Client: The target is a bacterial glycolate utilization protein, with this sequence: MTIKLDMAQAMIEKARAHAVTIGLAINIAVVDGGGHLVAFARMDGSILGSIEIALAKAKTSVLFNGPSENLWEFCKPGGAAPATEYTNGGLIPYAGGLPMHDDSGTLIGAIGVSGGMPVQDGEVARIALGKETR

The starting nanobody is: QVQLQESGGGLVQPGGSLRLSCAASGSTSSIRAMGWYRQAPGKQRELVAAILTYGSTAYADSVKGRFTISRDNAKNTVYLQMNSLKPEDTAVYYCTALVSIGYIRYWGQGTQVTVSS

This is the structural model for those sequences.
């Protein structure tokens, strides 16, 4: 199963609109269940370095079937899996990536958001998926 | 420090139009976003529209297609053009500015908009 373009564009628009309300110019990536890019948006004025970070957050989320920040527990100092973030062409072990599942619980893709502080990027990602803000 | 001065509120019949203005003064170079919130009696303050320095805009669903936010960067002023006004738009409208460090949000004093049927 894979994310359709219309769904990806709708999530990107939700992310973009929320980012405006909190004063952020961000990059937003949506990937399918295999980690392949479906849609991407770069807001005007966003930091160019966060283009690849947004892509990598989405990749991290789909490849590990969880929020991108969950990888930190494994690759942090003293964690069980040091240097994991250097695999897979580069992974991002902080907030802003979220996986997407269908109603049966099947992983179907991920969103990645970058351009603000990680906690803000995570908030935007949650809003884009229709989840509670924290 | 940022000070915000709203103007343009008033009484209007349903279907009418108003244009709100908000001029920012003080340390305006740190402003990342400006916008408008509104609060009807007994309700929570809600987003109406917002605009980034680079021009990206967002609107509440209830006002899309009827309201337009715009910015005059030279004057540090934002405008809210409100068309096809409905009684449900009756509220105090507050200008807001979001500055970078600490995510500090400044508010204007508010201007009353009343749409009477």
């Amino acid at each position: 199963m894979t994310i359709k373009l219309d769904m990806a564009q709708a999530m990107i628009e939700k992310a973009r609109a929320h980012a405006v309300t909190i004063g952020l110019a961000i990059n937003i990536a949506v990937v399918d269940g295999g980690g392949h890019l479906v849609a991407f948006a770069r807001m005007d004025g966003s930091i160019l370095g966060s283009i690849e970070i947004a892509l990598a957050k989405a990749k991290t989320s789909v490849l590990f079937n969880g929020p991108s920040e969950n990888l930190w527990e494994f690759c942090k100092p003293g964690g069980a899996a040091p240097a994991t973030e250097y695999t897979n062409g580069g992974l991002i072990p902080y907030a802003g990536g979220l996986p997407m599942h269908d109603d049966s619980g099947t992983l179907i893709g991920a969103i990645g958001v970058s351009g603000g502080m990680p906690v803000q990027d995570g908030e935007v990602a949650r809003i884009a998926l229709g989840k509670e803000t924290r | 420090q940022v000070q915000l001065q709203e103007s343009g509120g008033g009484l209007v019949q349903p279907g009418g139009s108003l244009r709100l203005s908000c001029a920012a003064s003080g340390s305006t170079s740190s402003i990342r976003a400006m916008g408008w919130y509104r609060q009807a009696p007994g309700k929570q303050r809600e987003l109406v529209a917002a605009i980034l320095t680079y021009g990206s805009t967002a609107y509440a669903d209830s006002v899309k297609g009827r309201f337009t936010i715009s910015r005059d960067n030279a004057k540090n002023t934002v405008y809210l053009q409100m068309n096809s006004l409905k009684p449900e738009d009756t509220a105090v409208y507050y200008c807001t500015a979001l500055v970078s460090i600490g995510y500090i949000r400044y508010w204007g004093q508010g201007t009353q908009v009343t749409v009477s049927s």

Consultant: Every structure and outcome here is a computational prediction, with no experimental check behind it.

Client: Numbering each chain sequentially, what does R32Y do to the nanobody?

Consultant: It is predicted to be very harmful. R32, in CDR1, hydrogen bonds to the backbone of target G23, and with tyrosine there is no reliable binding pose. A rigid ring probably cannot reproduce the reach of arginine's flexible, hydrogen-donating side chain.

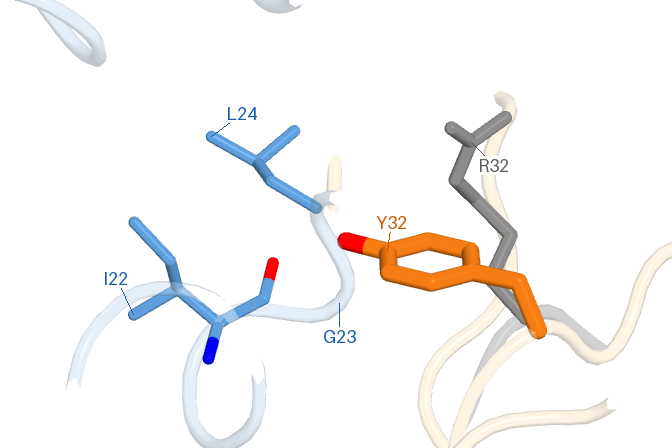
R32Y overlaid on the parent's pose near target I22, G23 and L24, with the old side chain gray, the new one orange and target residues blue. The close-ups each come from a single predicted structure, whose polar contacts are dashed; the text goes by what most predictions agree on, which may be fewer bonds.

Client: What about A50K with L98F?

Consultant: Predicted affinity falls sharply. In the parent sequence, A50 in CDR2 grazes target V20 and T21, while L98 in CDR3 rests against target I22. The candidate has no dependable pose. Both replacements are larger, so crowding is plausible, but neither can be blamed individually.

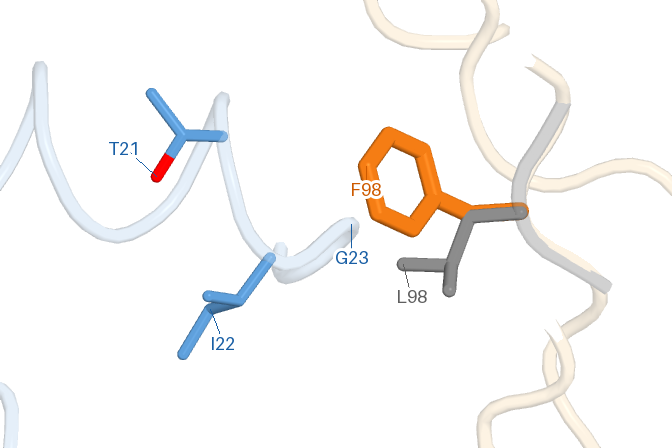
L98F overlaid on the parent's pose, with target T21, I22 and G23.

Client: And S56D?

Consultant: It is predicted to be harmless, with no real gain. S56, in CDR2, only brushes target R16, V20 and M43. Aspartate lies against all three and forms a salt bridge with R16. The cost of taking water away from a charged group may offset that attraction. The parent sequence stays.

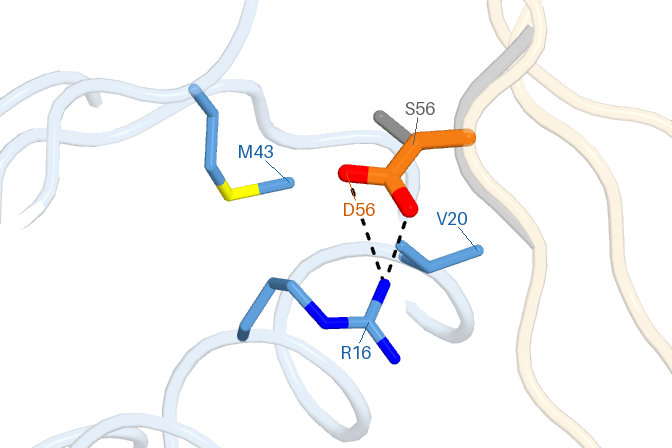
S56D beside target R16, V20 and M43.

Client: How does R32G fare?

Consultant: It is inferior by the score. Glycine gives up the hydrogen bond to target G23 and makes no lasting contact in its place, which suggests that arginine's side chain helps anchor the nanobody.

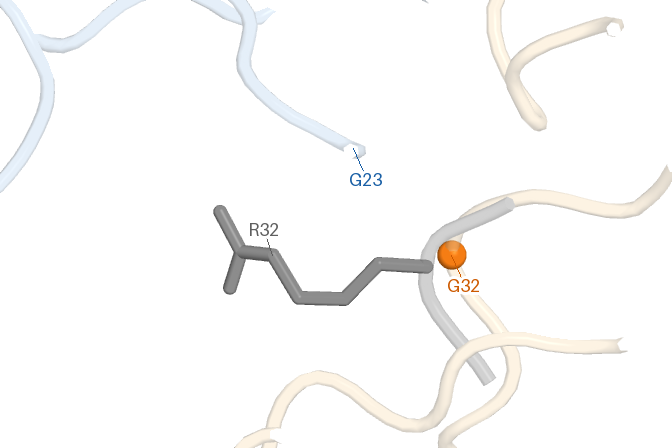
R32G beside target G23.

Client: Suppose we combine L52W and A58F?

Consultant: That candidate is expected to be a much weaker binder. Both positions are in CDR2: L52 covers target V20, G23 and A25, and A58 sits against target A17 and V20. With the two rings, no convincing complex emerges. They may be too bulky for such close contact, though their effects cannot be separated.

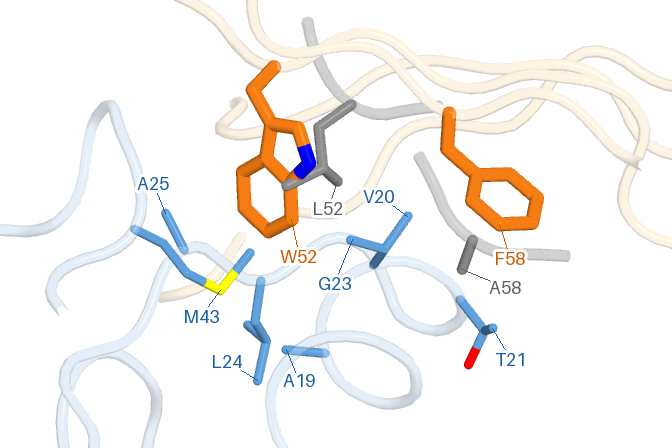
L52W and A58F, with target A19, V20, T21, G23, L24, A25 and M43.

Client: What happens with Y54G and S56D?

Consultant: The modelled interaction is essentially unchanged, so neither edit is kept. Y54, in CDR2, lies against target D44 and G45, and glycine loses those contacts. D56 again pairs with target R16 and contacts V20 and M43. Since S56D alone is also neutral, the tyrosine ring appears dispensable in this setting.

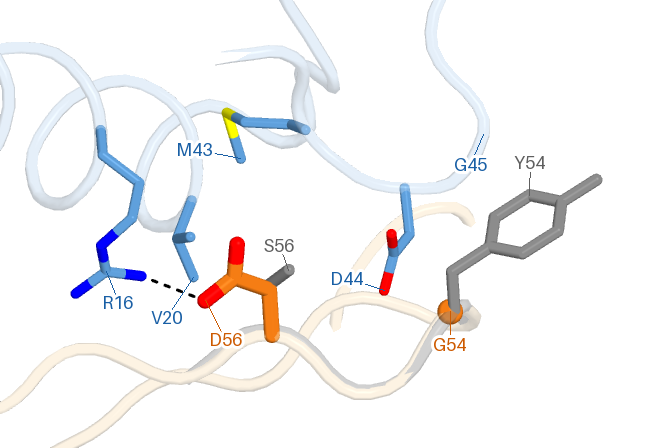
Y54G and S56D, with target R16, V20, M43, D44 and G45.

Client: How about A58Y?

Consultant: Predicted affinity falls. Tyrosine keeps alanine's contacts with target A17 and V20 and adds T21, while binder S56 gains a hydrogen bond to target R16. These additions do not explain the loss. Possibly the ring fits against the target's helix only with some strain.

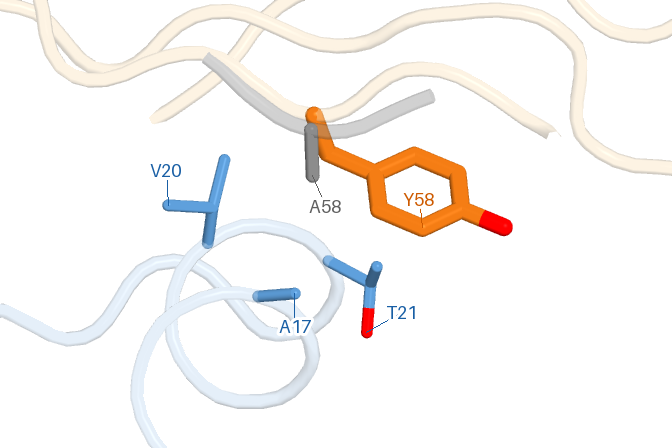
A58Y against target A17, V20 and T21.

Client: What do L98M and Y103I do together?

Consultant: The modelled interaction gets much weaker. These CDR3 positions normally meet the target through L98 on I22 and Y103 on Q120, but the candidate finds no trustworthy pose. Both replacements are hydrophobic, so shape may matter more than greasiness, although either edit could be responsible.

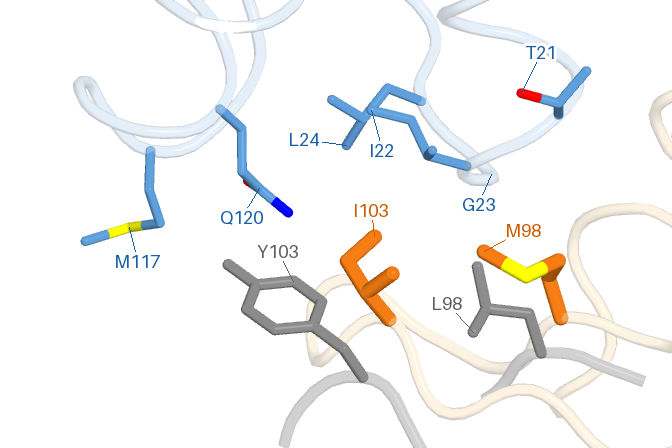
L98M and Y103I, with target T21, I22, G23, L24, M117 and Q120.

Client: And S56F?

Consultant: It is far inferior by the score. Serine's light contact with target R16, V20 and M43 gives way to a complex that cannot be placed reliably. Because aspartate is tolerated, this spot seems to suit a small polar group better than a large nonpolar ring.

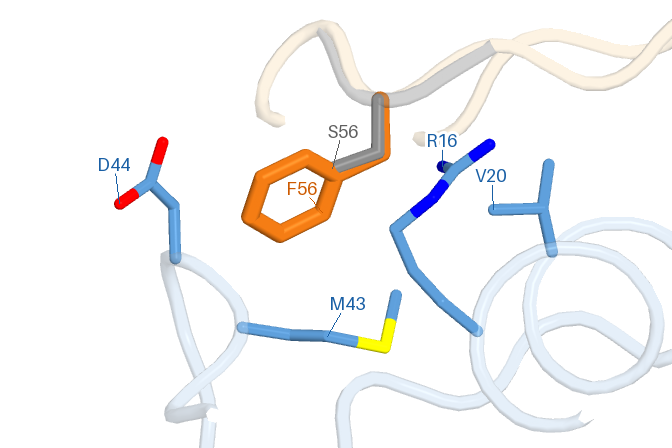
S56F overlaid on the parent's pose, with target R16, V20, M43 and D44.

Client: What comes of R32E with Y54D?

Consultant: The pair is predicted to be very harmful, leaving no credible pose. Glutamate cannot donate a hydrogen bond to target G23 as R32 does, and aspartate brings negative charge to where Y54 meets the acidic target D44. Either could account for the result.

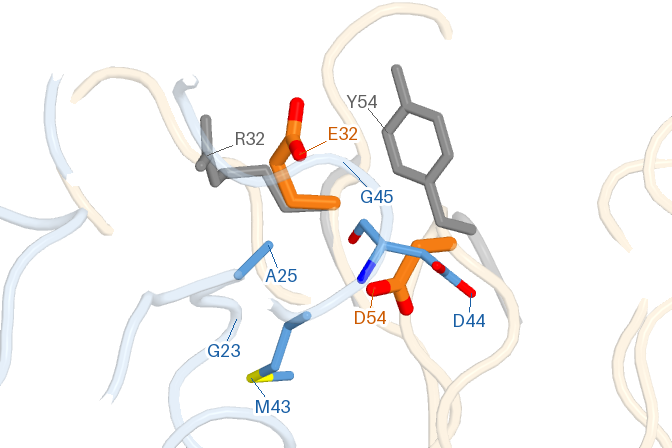
R32E and Y54D overlaid on the parent's pose, with target G23, A25, M43, D44 and G45.

Client: What about Y54S with S56D?

Consultant: Predicted affinity rises, and this candidate becomes the parent sequence. The contacts do not show why: S54 only skims target D44, D56 sits near that same negative charge, and binder L52 loses target A25. Since D56 is neutral alongside tyrosine or glycine at 54, serine appears to make the difference, at least in this pairing.

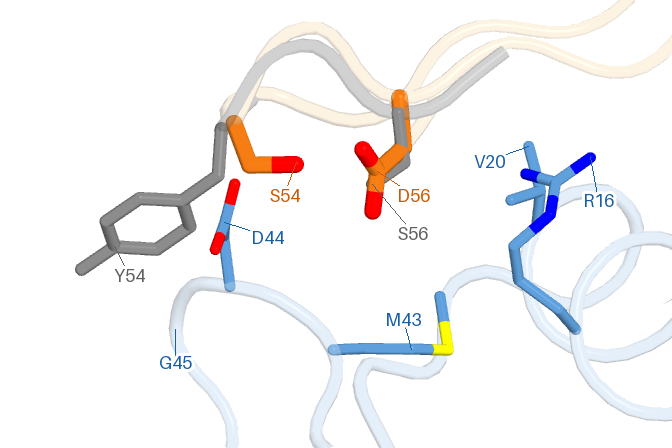
Y54S and S56D, with target R16, V20, M43, D44 and G45.

Client: How does A33N do on that parent sequence?

Consultant: It is predicted to be helpful and is carried forward. A33, in CDR1, hardly reaches target V20 and G23. Asparagine hydrogen bonds to the backbone of V20 and T21 and nestles against G23. Backbone carbonyls near the end of a helix often lack partners, so an amide probably suits this spot. The gain comes even though binder Y103 loses contact with target Q120.

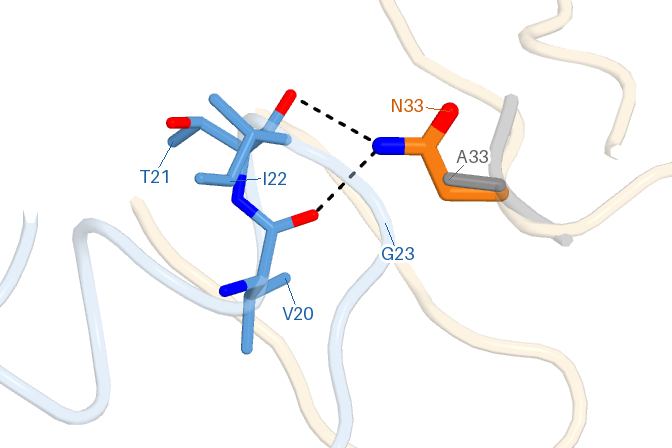
A33N beside target V20, T21, I22 and G23.

Client: And S54G?

Consultant: The modelled interaction gets weaker. Serine's faint contact with target D44 disappears. That is little to lose, so glycine may also make CDR2 too flexible. The result agrees with the earlier advantage of serine over glycine here, and S54 stays.

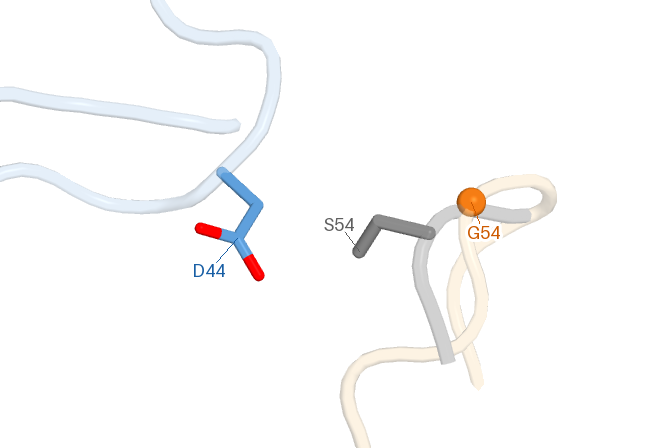
S54G beside target D44.

Client: What follows from R32G with A50G?

Consultant: Predicted affinity drops steeply, and no reliable pose remains. The edits remove R32's hydrogen bond and packing at target G23, plus A50's slight contact with target V20 and T21. R32G is unfavorable alone in the starting design, so it probably contributes, but the share of A50G is unknown.

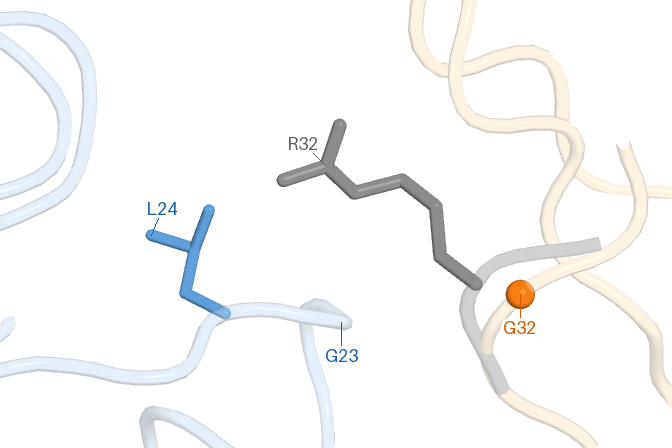
R32G, with target G23 and L24.

Client: How about L52A?

Consultant: This is expected to be a far weaker binder. Leucine covers target V20 and G23, whereas alanine scarcely reaches V20. Binder N33 also stops packing against G23, and A50 settling onto target T21 does not compensate. Leucine probably supplies a central hydrophobic contact while supporting its neighbors.

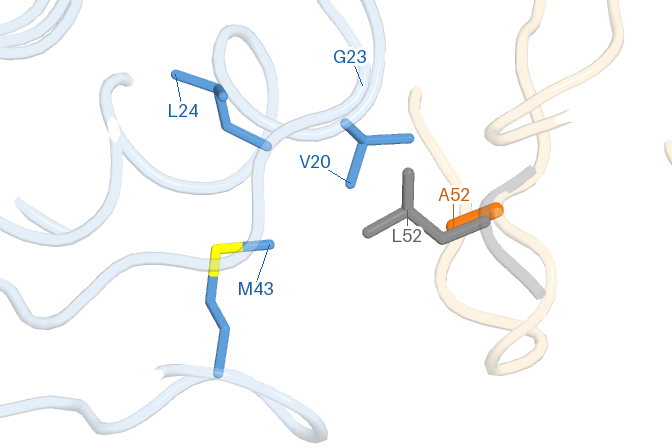
L52A, with target V20, G23, L24 and M43.

Client: What do R32Q and N33A give?

Consultant: A candidate that is greatly inferior by the score, with no dependable pose. In the parent sequence, these two residues hydrogen bond to the backbone of target V20, T21 and G23, and both lie against G23. Alanine undoes the earlier gain at 33, and glutamine is shorter than arginine and uncharged, so both may contribute.

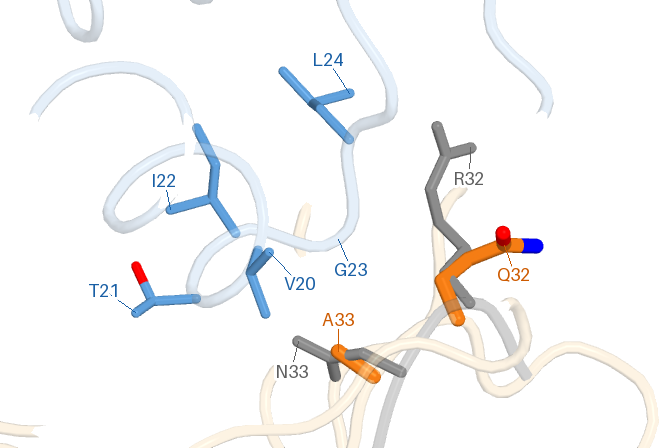
R32Q and N33A, with target V20, T21, I22, G23 and L24.

Client: And L98V with I101P?

Consultant: The modelled interaction gets stronger, making this the new parent sequence. Valine keeps leucine's contact with target I22, while position 101 in CDR3 has no persistent target contact before or after. Elsewhere, binder A50 closes onto target V20, S54 onto D44, and Y103 back onto Q120. A smaller residue at 98 might allow closer seating, or proline might stiffen the loop, but neither is tested alone.

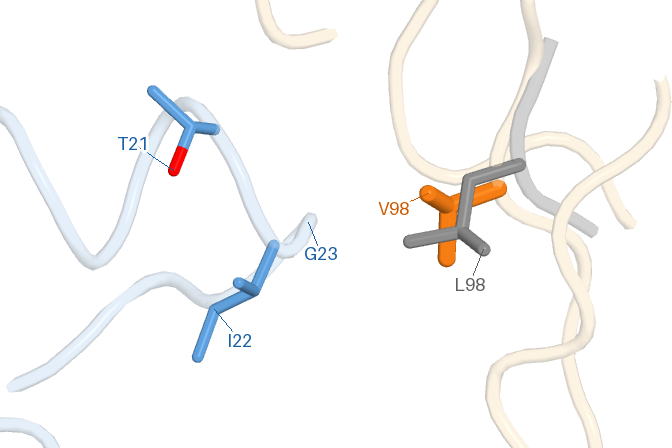
L98V beside target T21, I22 and G23.

Client: What about N33Q with S54G?

Consultant: Together they are predicted to be very harmful. Q33 retains the hydrogen bonds to target V20 and T21 and the contact with G23, but G54 only grazes target D44. Packing is lost between binder R32 and target G23, A50 and V20, and V98 and I22, although D56 gains target M43. The longer amide may hold the surfaces apart, but S54G is already unfavorable alone, so glutamine's share is uncertain.

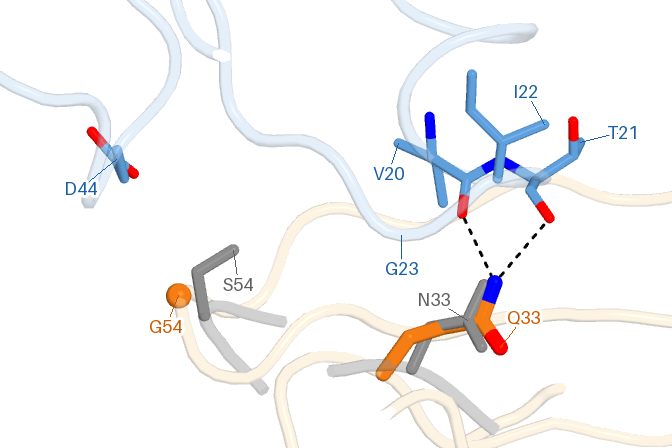
N33Q and S54G, with target V20, T21, I22, G23 and D44.

Client: Which design is best overall?

Consultant: The one carrying A33N, Y54S, S56D, L98V and I101P. It is expected to be a much stronger binder than the start, and its interface is predicted with confidence. Its sequence is: QVQLQESGGGLVQPGGSLRLSCAASGSTSSIRNMGWYRQAPGKQRELVAAILTSGDTAYADSVKGRFTISRDNAKNTVYLQMNSLKPEDTAVYYCTAVVSPGYIRYWGQGTQVTVSS

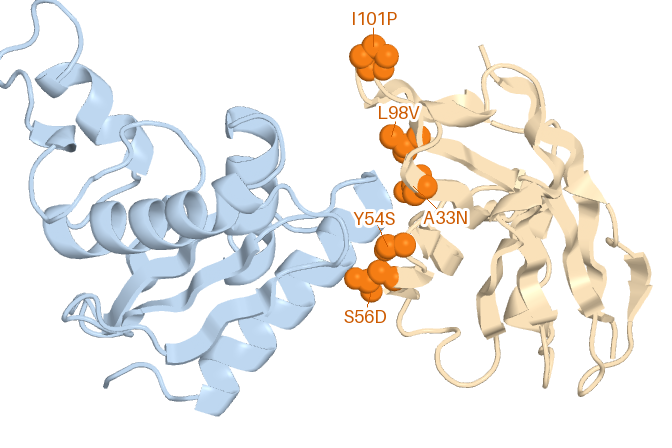
The whole final complex, with the target pale blue, the binder pale orange and side chains that differ from the start as orange spheres.

Client: So what does this target want from a binder?

Consultant: The predictions favor hydrogen bond donors aimed at the target's backbone from V20 to G23, where a helix runs into a loop. Binder R32 reaches G23, N33 reaches V20 and T21, and R105 reaches T21. Around them, the predictions favor modest hydrophobic side chains: L52 on target V20 and G23, A50 on V20 and T21, A58 on A17 and V20, and V98, accompanied by P101, on I22. Framework L47 on target T21 and Y103 on L24 and Q120 extend the surface, though neither is tested alone, and nor is R105.

At the edge, the preference is for small polar residues. Binder S54 rests against target D44, and D56 forms a salt bridge with target R16 in the final model, beside a backbone hydrogen bond from binder T57 to R16. That salt bridge brings no predicted gain by itself.

The predictions argue against replacing R32, trimming L52 to alanine, swapping S54 for glycine, or putting aromatic rings at 56 or 58. Extra bulk at 50, 52 or 98, a longer amide at 33 and an acid at 54 also look risky, but that evidence comes only from paired edits.